Student: The target is a DUF1232 domain-containing protein from Halomonas, possibly just one domain of it: MINFHYQAYAKHFSNRAFWKKVKSLPGTFRDLIYYAKLLWYVMQEPGVPVAMKAAAVGALGYLISPVDMVPDVLPGGLVDDLAVVMSVLKMLDAYITPDMRRRARE

The starting binder is a nanobody: EVQLVESGGGLVQPGRSLTLSCAASGFDFDIYKMGWYRQAPGKQRELVAAILILSTDYADSVKGRFTISRDNAKNSIYLQMNSLRPEDTALYYCARISQNVHRPYVVWGQGTQVTVSS

Backbone model:
Amino acid sequence: MINFHYQAYAKHFSNRAFWKKVKSLPGTFRDLIYYAKLLWYVMQEPGVPVAMKAAAVGALGYLISPVDMVPDVLPGGLVDDLAVVMSVLKMLDAYITPDMRRRARE
Amino acid sequence: EVQLVESGGGLVQPGRSLTLSCAASGFDFDIYKMGWYRQAPGKQRELVAAILILSTDYADSVKGRFTISRDNAKNSIYLQMNSLRPEDTALYYCARISQNVHRPYVVWGQGTQVTVSS
Repeated sequence: MINFHYQAYAKHFSNRAFWKKVKSLPGTFRDLIYYAKLLWYVMQEPGVPVAMKAAAVGALGYLISPVDMVPDVLPGGLVDDLAVVMSVLKMLDAYITPDMRRRARE
Repeated sequence: EVQLVESGGGLVQPGRSLTLSCAASGFDFDIYKMGWYRQAPGKQRELVAAILILSTDYADSVKGRFTISRDNAKNSIYLQMNSLRPEDTALYYCARISQNVHRPYVVWGQGTQVTVSS
């Protein structure tokens, strides 16, 4: 798991901001878009622990964050948005369903 | 420390095939976009092929001739180059291509030379 301060970015998250950001991304981010959407669906699942949901909110908040709110160097170096999203999805693996995967593809 | 080590380059005749390999270390390989770039003398470095979990991309000039593949168990990517042409002559770099929407970056290997000549 990467060393990442999820709560630093949680303030940037909202459902509206997330979907606006996702729709703005060019097709070169196809995989990131899919996994970000998957994380958004999984974190809605009843029974997801509060700590994991908070991490998901932070991960998606990082994706949404304006570039001027992201330091040039983070602890551990530059951090990929996909790496952050996937680290949280690994924690949530047991909550991912085929329906969520199908909806993330749409 | 991130390391990308290319191998498999060489001198080949036009129309022949060559396979490049890149062994990666120092990061969680499975979740990073990987690719091959090339740089011919006097030209800019250009993307040849890229691969991530769900997608592959190819430069138009290599479609149908080159195939990128990935083996997560070996932390490696490969480039199968068929029907090689003299214009494929270049220094080929393994690359880790950022999925960072804020500050895009590429981590480069040292490169392996491919020369296609009669």

How does it sit?

Tutor: The structures and all effects on binding are computed, not measured. Numbering runs sequentially along each chain, without an antibody scheme.

All three binding loops take part. In the binder's CDR1, D28 pairs with target K90, while I31 and Y32 rest against target D80, A83 and M86. CDR2 lies along the target helix bearing R30, D31, Y34 and Y35. In CDR3, Q99 hydrogen-bonds through its backbone to target D80 and D81, V101 nestles among target L25, F29 and L63, H102 meets target Y62 and V67, and R103 pairs with target D72.

Student: Is V101T likely to make the binder stickier toward the target?

Tutor: Yes, it is predicted to be stickier, and becomes the running best. Threonine is about valine's size and still touches target L25 and F29, though not L63. Its hydroxyl adds hydrogen bonds to target K21 and D81, which probably suits a greasy pocket with a charged rim.

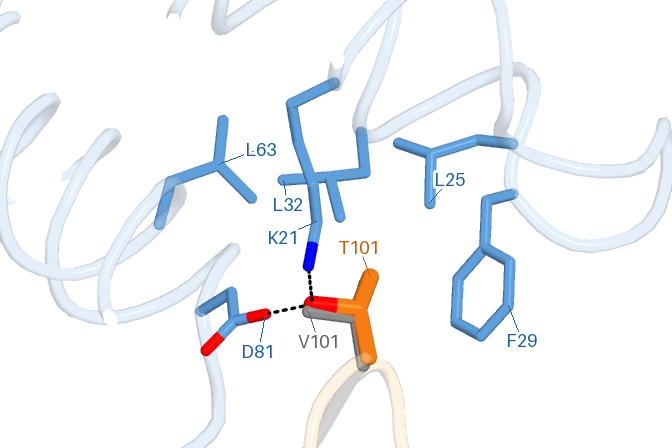
V101T, old side chain gray and new orange, with target K21, L25, F29 and D81 in blue. Each close-up shows one of several predicted models, with close polar atoms joined by dashes; the text goes by what most predictions agree on, which may be fewer bonds.

Student: Would L52G strengthen the binder's grip?

Tutor: No, predicted binding stays roughly where it was, so leucine remains. Glycine in CDR2 gives up target L82 and only grazes D31, and binder I31 leaves target M86. The contacts don't explain why this costs so little.

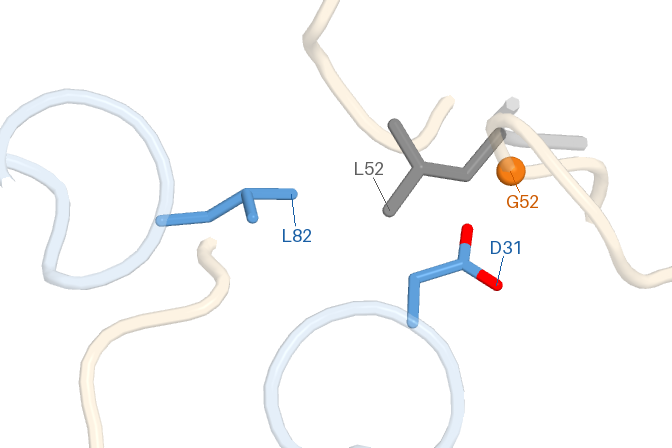
L52G beside target D31 and L82.

Student: What is the expected outcome of L54Y+R103L relative to the running best?

Tutor: Likely impaired. Binder L54 lies against target D31, Y34 and Y35, while R103 bonds to a target loop's backbone and pairs with its D72. Neither replacement holds a lasting contact, so either swap could be responsible.

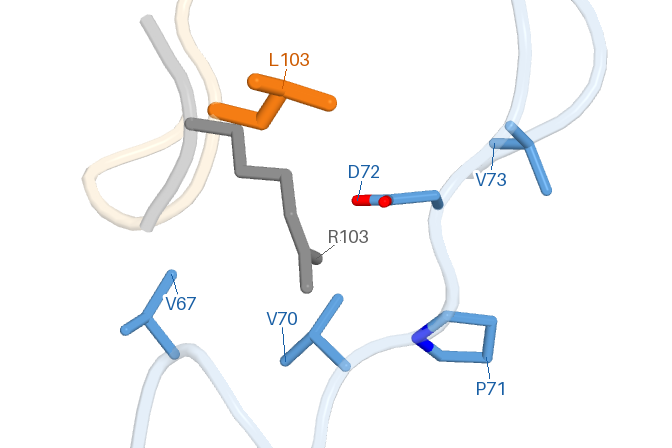
R103L near target V67, V70, P71 and D72.

Student: How does L54V look for binding?

Tutor: Poor; predicted binding deteriorates. Valine loses leucine's hold on target D31, Y34 and Y35. The whole binder seems to shift, with its D30 and I31 reaching target K90 and its H102 leaving target Y62. Being hydrophobic is apparently not enough here.

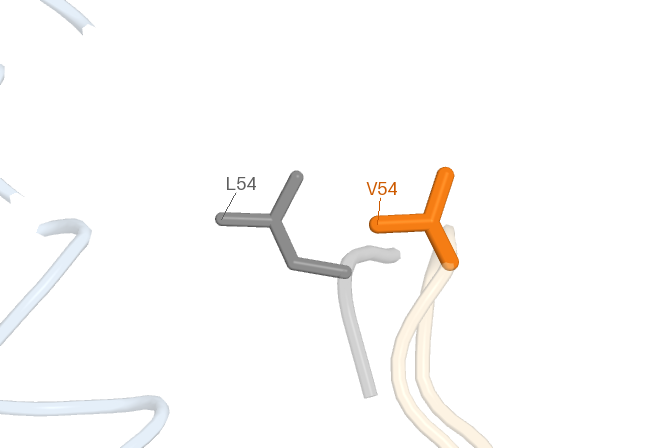
L54V, with the old binder laid onto the new pose and no target residue close enough to draw.

Student: Is K33R+H102K likely to make it stickier?

Tutor: Yes, the prediction is stickier, and both swaps carry forward. In CDR3, lysine turns histidine's hydrogen bond with target D81 into a salt bridge and keeps the bond to target Y62's backbone. In CDR1, arginine loses the old bond to target T28, and binder R103 also sheds contacts. The new charge pair may outweigh these losses, but neither swap is isolated.

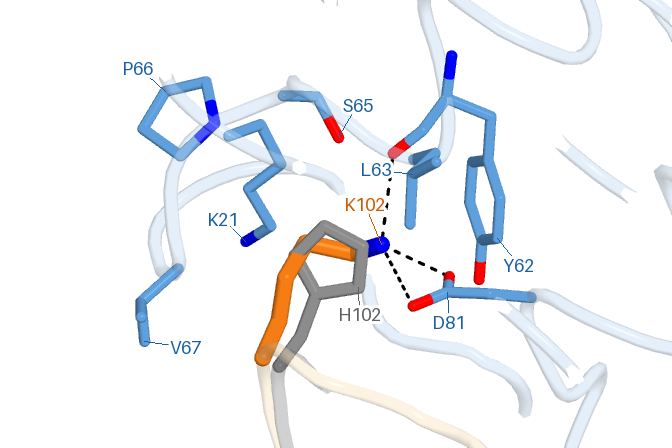
H102K among target Y62, S65, V67 and D81.

Student: Would T56Y+T101I strengthen the grip?

Tutor: No, it weakens the modelled grip. Tyrosine in CDR2 loses a backbone hydrogen bond to target R30. Isoleucine adds packing against target L32 and L63 but lacks the hydroxyl that bonds to K21 and D81. Either polar loss could matter.

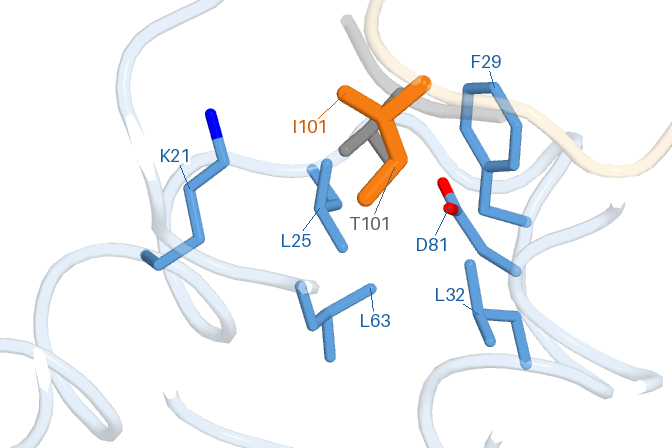
T101I surrounded by target K21, F29, L32, L63 and D81.

Student: What should I expect from K102D+Y105I against the running best?

Tutor: Binding is predicted to be greatly impaired. Before the swaps, binder K102 pairs with target D81 and Y105 leans on target L78. Afterward, the binder cannot be placed reliably, so repulsion between the two aspartates is only a guess.

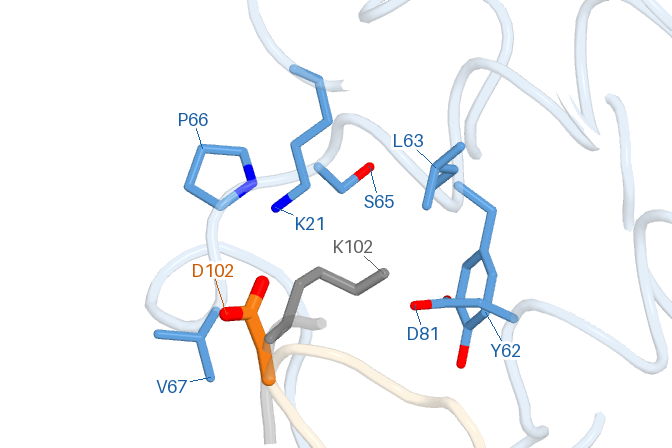
K102D with target K21, Y62, V67 and D81.

Student: How does L54Y+Q99N look?

Tutor: Very poor; computed binding deteriorates sharply. Tyrosine again fails to take over leucine's contacts with the target helix. Asparagine, one carbon shorter than glutamine, stays against target L82 but misses F29, and a backbone bond moves from target D81 to L82. Both swaps may contribute.

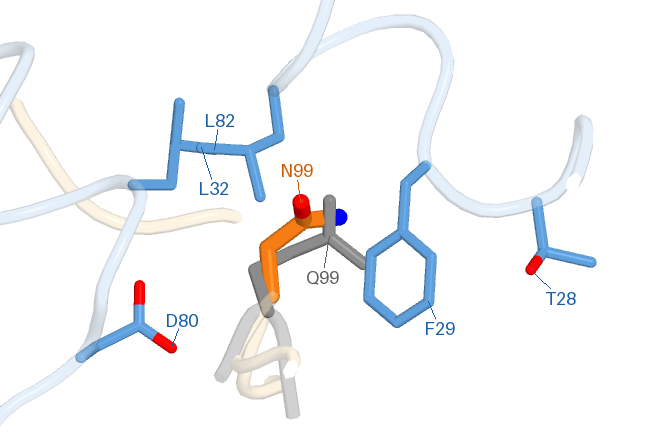
Q99N beside target F29, D80 and L82.

Student: Is Y32H+I53K+L54S+Q99R likely to be stickier?

Tutor: No, it is expected to be far less sticky. Binder positions 53 and 54 lose their backbone bonds to target D31, and position 32 moves from target D80 to A83. Arginine at 99 gains a salt bridge with target D31, but that evidently cannot rescue the combination.

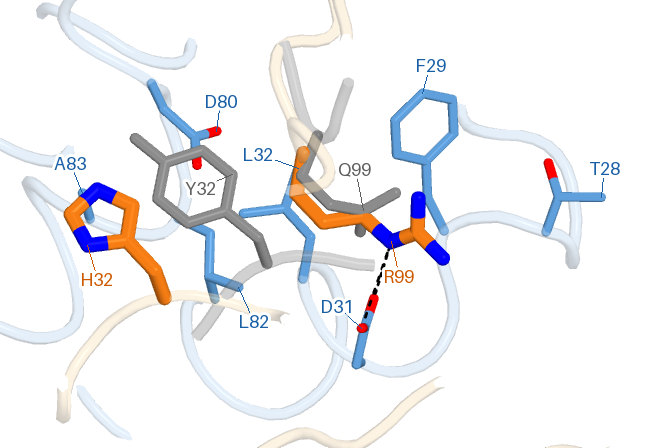
Q99R and Y32H with target F29, D31, D80, L82 and A83.

Student: Would D28E+L52V+I53A+P104G strengthen the grip?

Tutor: Yes, it strengthens predicted binding, giving a new running best. The longer glutamate forms a salt bridge with target K90, which aspartate by now only brushes. Valine keeps target D31 and L82 and adds Y35, while alanine largely withdraws from Y35 and loses the bond to D31. Binder position 104 has no stable contact either way. Binder D30, I31 and Y32 gain contacts with target K90, S87 and A83, suggesting that the swaps together reseat CDR1.

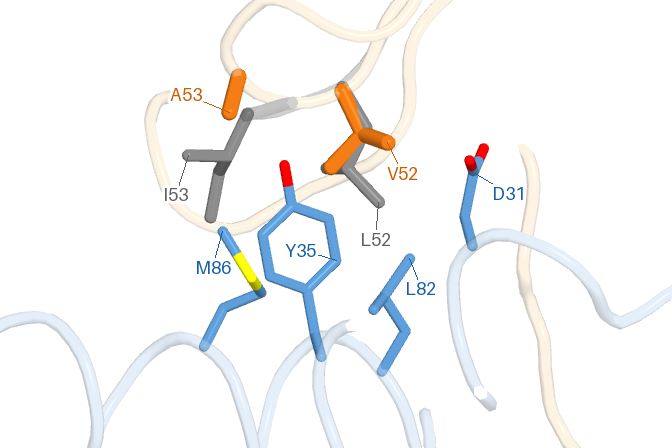
L52V and I53A near target D31, Y35, L82 and M86, with the old binder laid onto the new pose.

Student: What is expected of Q99L+T101I relative to that design?

Tutor: Binding is likely to be severely impaired. Both swaps keep their backbone bonds and much of their packing. However, leucine cannot make glutamine's side-chain bonds to the backbone of target T28 and L32, and isoleucine loses threonine's hydroxyl bond to target D81. This patch seems to need polar groups as well as shape.

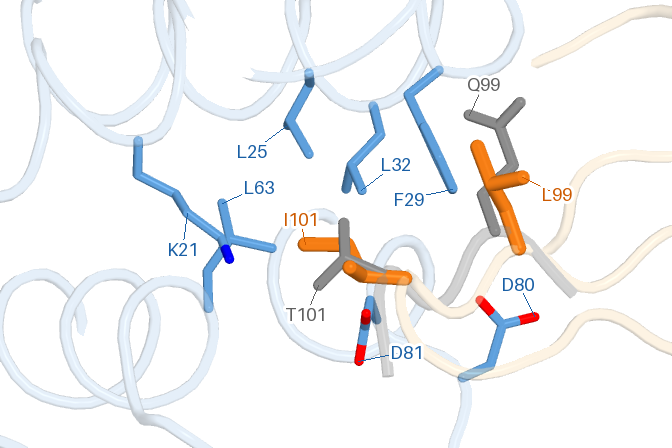
Q99L and T101I among target K21, F29, L32 and D81.

Student: How does V52N+Q99N+N100I+K102H look for binding?

Tutor: Very poor, with a large predicted drop. The swaps disturb binder V52, which rests on target Y35 and L82, and three CDR3 residues that bond to the target's backbone. No trustworthy arrangement emerges, so the cause stays unclear.

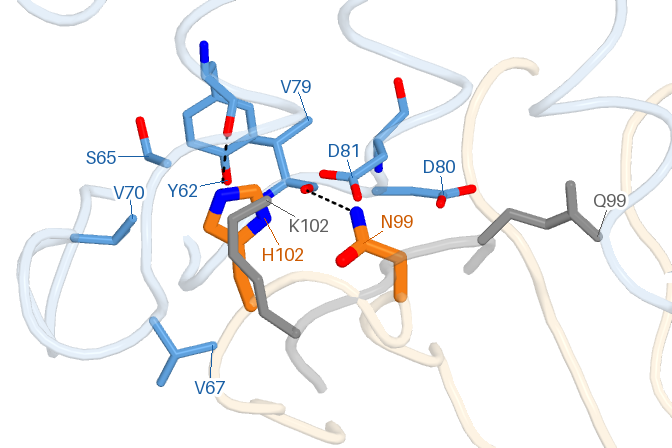
Q99N and K102H with target Y62, V67, D80 and D81.

Student: Is A53I+S98H likely to make the binder stickier?

Tutor: No, much less sticky in the prediction. Isoleucine in CDR2 presses against target Y35 and M86, and histidine in CDR3 against target D80, where the smaller residues hardly touch. Meanwhile, binder S55 loses its bond to target R30, and Y105 leaves target L78. The added bulk may displace other contacts.

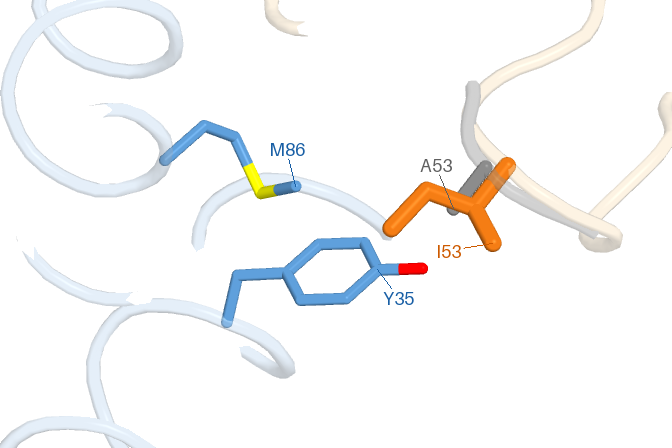
A53I beside target Y35 and M86.

Student: Would R103I+Y105K tighten the grip?

Tutor: No, the computed grip weakens. Isoleucine settles against target V67 and L78, where arginine now contributes little contact. Lysine, though, loses tyrosine's packing and hydrogen bond with target L78. That loss is a plausible cause, but these CDR3 swaps are not separated.

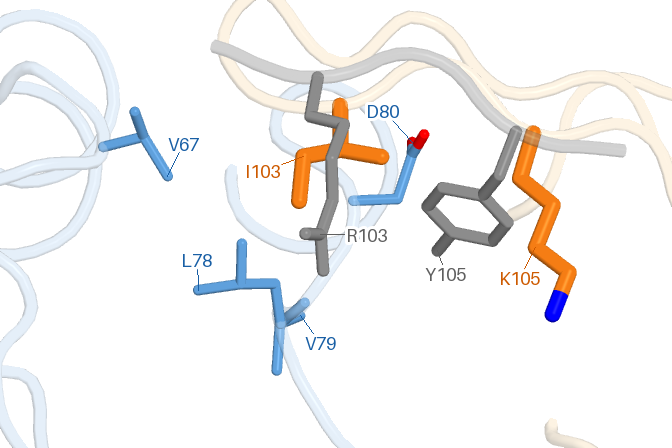
Y105K and R103I near target V67, L78 and D80.

Student: How should R33M+V52I+K102F+Y105R compare with the running best?

Tutor: Expected binding is heavily impaired. Methionine and phenylalanine cannot form the salt bridges that binder R33 and K102 make with target D31 and D81. The variant has no dependable placement, however, so blame cannot be assigned.

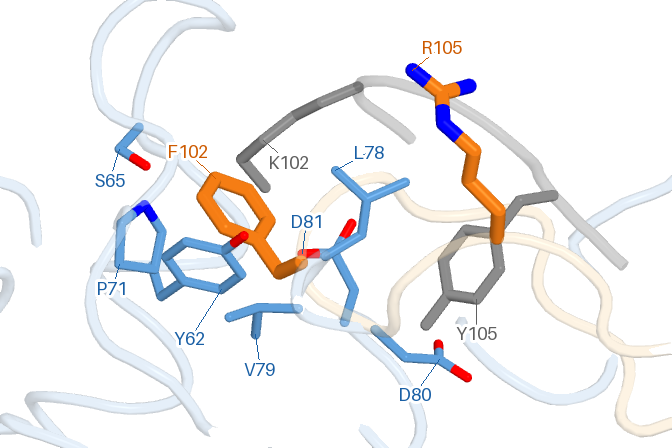
K102F and Y105R near target Y62, L78 and D81, with the variant laid onto the earlier design's pose.

Student: How does K102D look by itself?

Tutor: Unremarkable, with predicted binding about unchanged, so lysine stays. Aspartate keeps only the contact with target V67, losing the D81 salt bridge and the Y62 bond. Binder V52 and A53 gain contacts with target Y35, perhaps compensating. So that salt bridge is dispensable here, and repulsion alone is a doubtful explanation for K102D+Y105I.

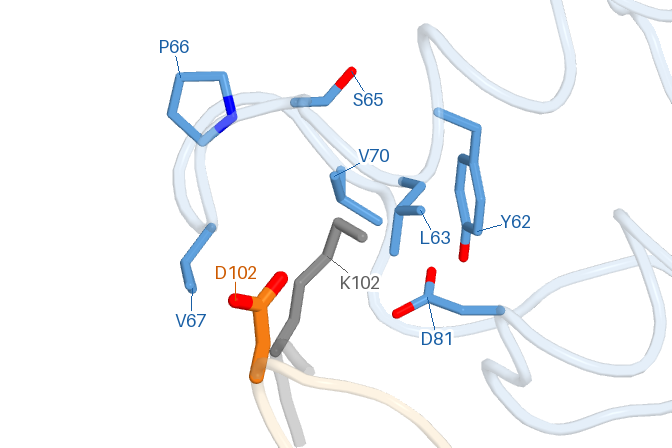
K102D among target Y62, V67, V70 and D81.

Student: Is I97T+S98G likely to make it stickier?

Tutor: Yes, it is modelled as stickier, and becomes the running best. Both old CDR3 residues only skim target D80; glycine still does, and threonine has no regular partner. The gains lie elsewhere, with binder V52 bonding through its backbone to target Y35 and reaching target M86, and binder A53 resting on Y35. A more flexible CDR3 might help, but K102D shows those same gains without improving, so contacts don't fully explain this.

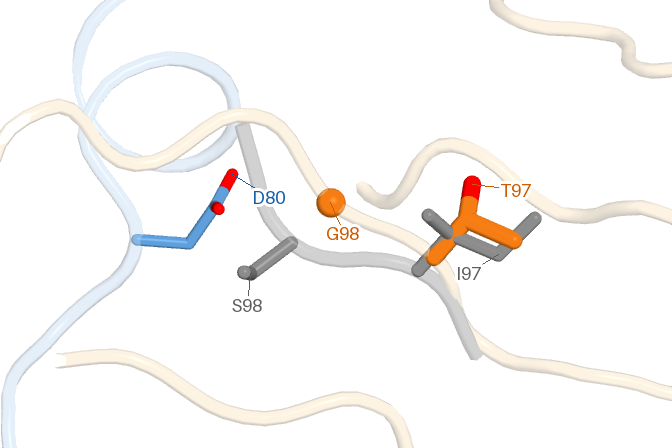
S98G and I97T beside target D80.

Student: Would Y32L strengthen the grip?

Tutor: No, it greatly weakens the predicted grip. Tyrosine sits against target A83, whereas leucine finds no lasting partner. Binder E28 also loses its salt bridge with target K90, I31 leaves target A83, and V52 leaves target L82. The aromatic ring may help position CDR1 and its neighbors.

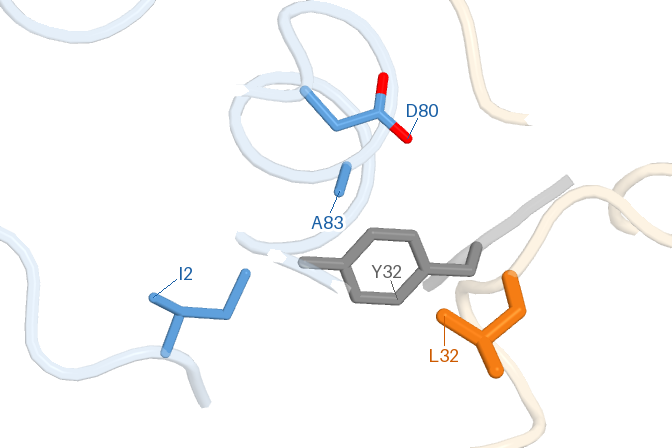
Y32L near target I2, D80 and A83.

Student: What is the expected outcome of V52T+Q99R+K102Y+R103G?

Tutor: Likely far weaker binding than the running best. This trial replaces binder Q99, which bonds to the backbone of target T28, D31 and L32, removes the charges paired with target D81 and D72, and makes position 52 more polar. The resulting complex is too uncertain to show which change matters.

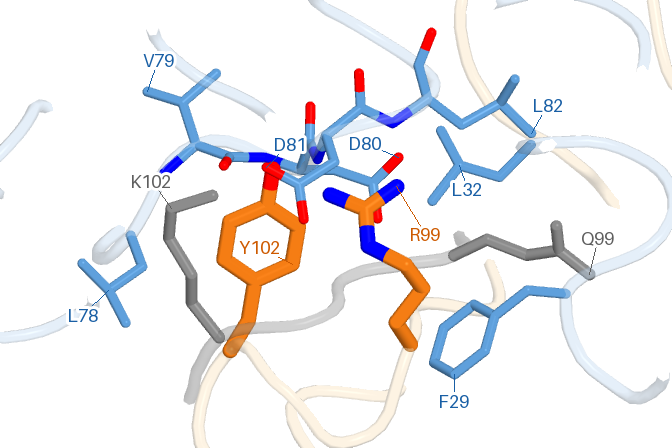
Q99R and K102Y near target F29, L32, D81 and L82, with the variant laid onto the earlier design's pose.

Student: Which design comes out best overall?

Tutor: The one carrying V101T, K33R+H102K, D28E+L52V+I53A+P104G and I97T+S98G. It is predicted to bind far better than the start, with a confidently modelled interface.

Its sequence is: EVQLVESGGGLVQPGRSLTLSCAASGFEFDIYRMGWYRQAPGKQRELVAAIVALSTDYADSVKGRFTISRDNAKNSIYLQMNSLRPEDTALYYCARTGQNTKRGYVVWGQGTQVTVSS

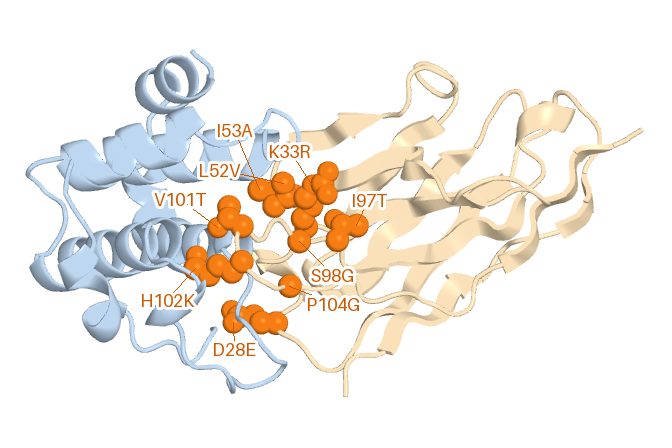
The whole final complex, target pale blue and binder pale orange, with side chains that differ from the start as orange spheres.

Student: So what does this target want from a binder?

Tutor: The predictions favor a CDR3 that combines packing with hydrogen bonds. Binder Q99 links the target's T28 to L32 stretch with its D80 and L82, and T101 offers a small hydroxyl-bearing side chain to target F29 and D81. Binder K102 and R103 pair with target D81 and D72, although 102 can tolerate an acid.

In CDR1, they favor acids at 28 and 30 facing target K90, hydrophobic I31 and aromatic Y32 over target A83, and R33 opposite target D31. In CDR2, they favor compact V52 and A53 against target Y35, with D57 pairing with target R30.

Single swaps argue against leucine at binder position 32 and, in the earlier pose, valine at 54. Replacing Q99 or Y105, putting isoleucine at 101, and enlarging 53 and 98 also look best avoided, though that evidence comes only from combined swaps.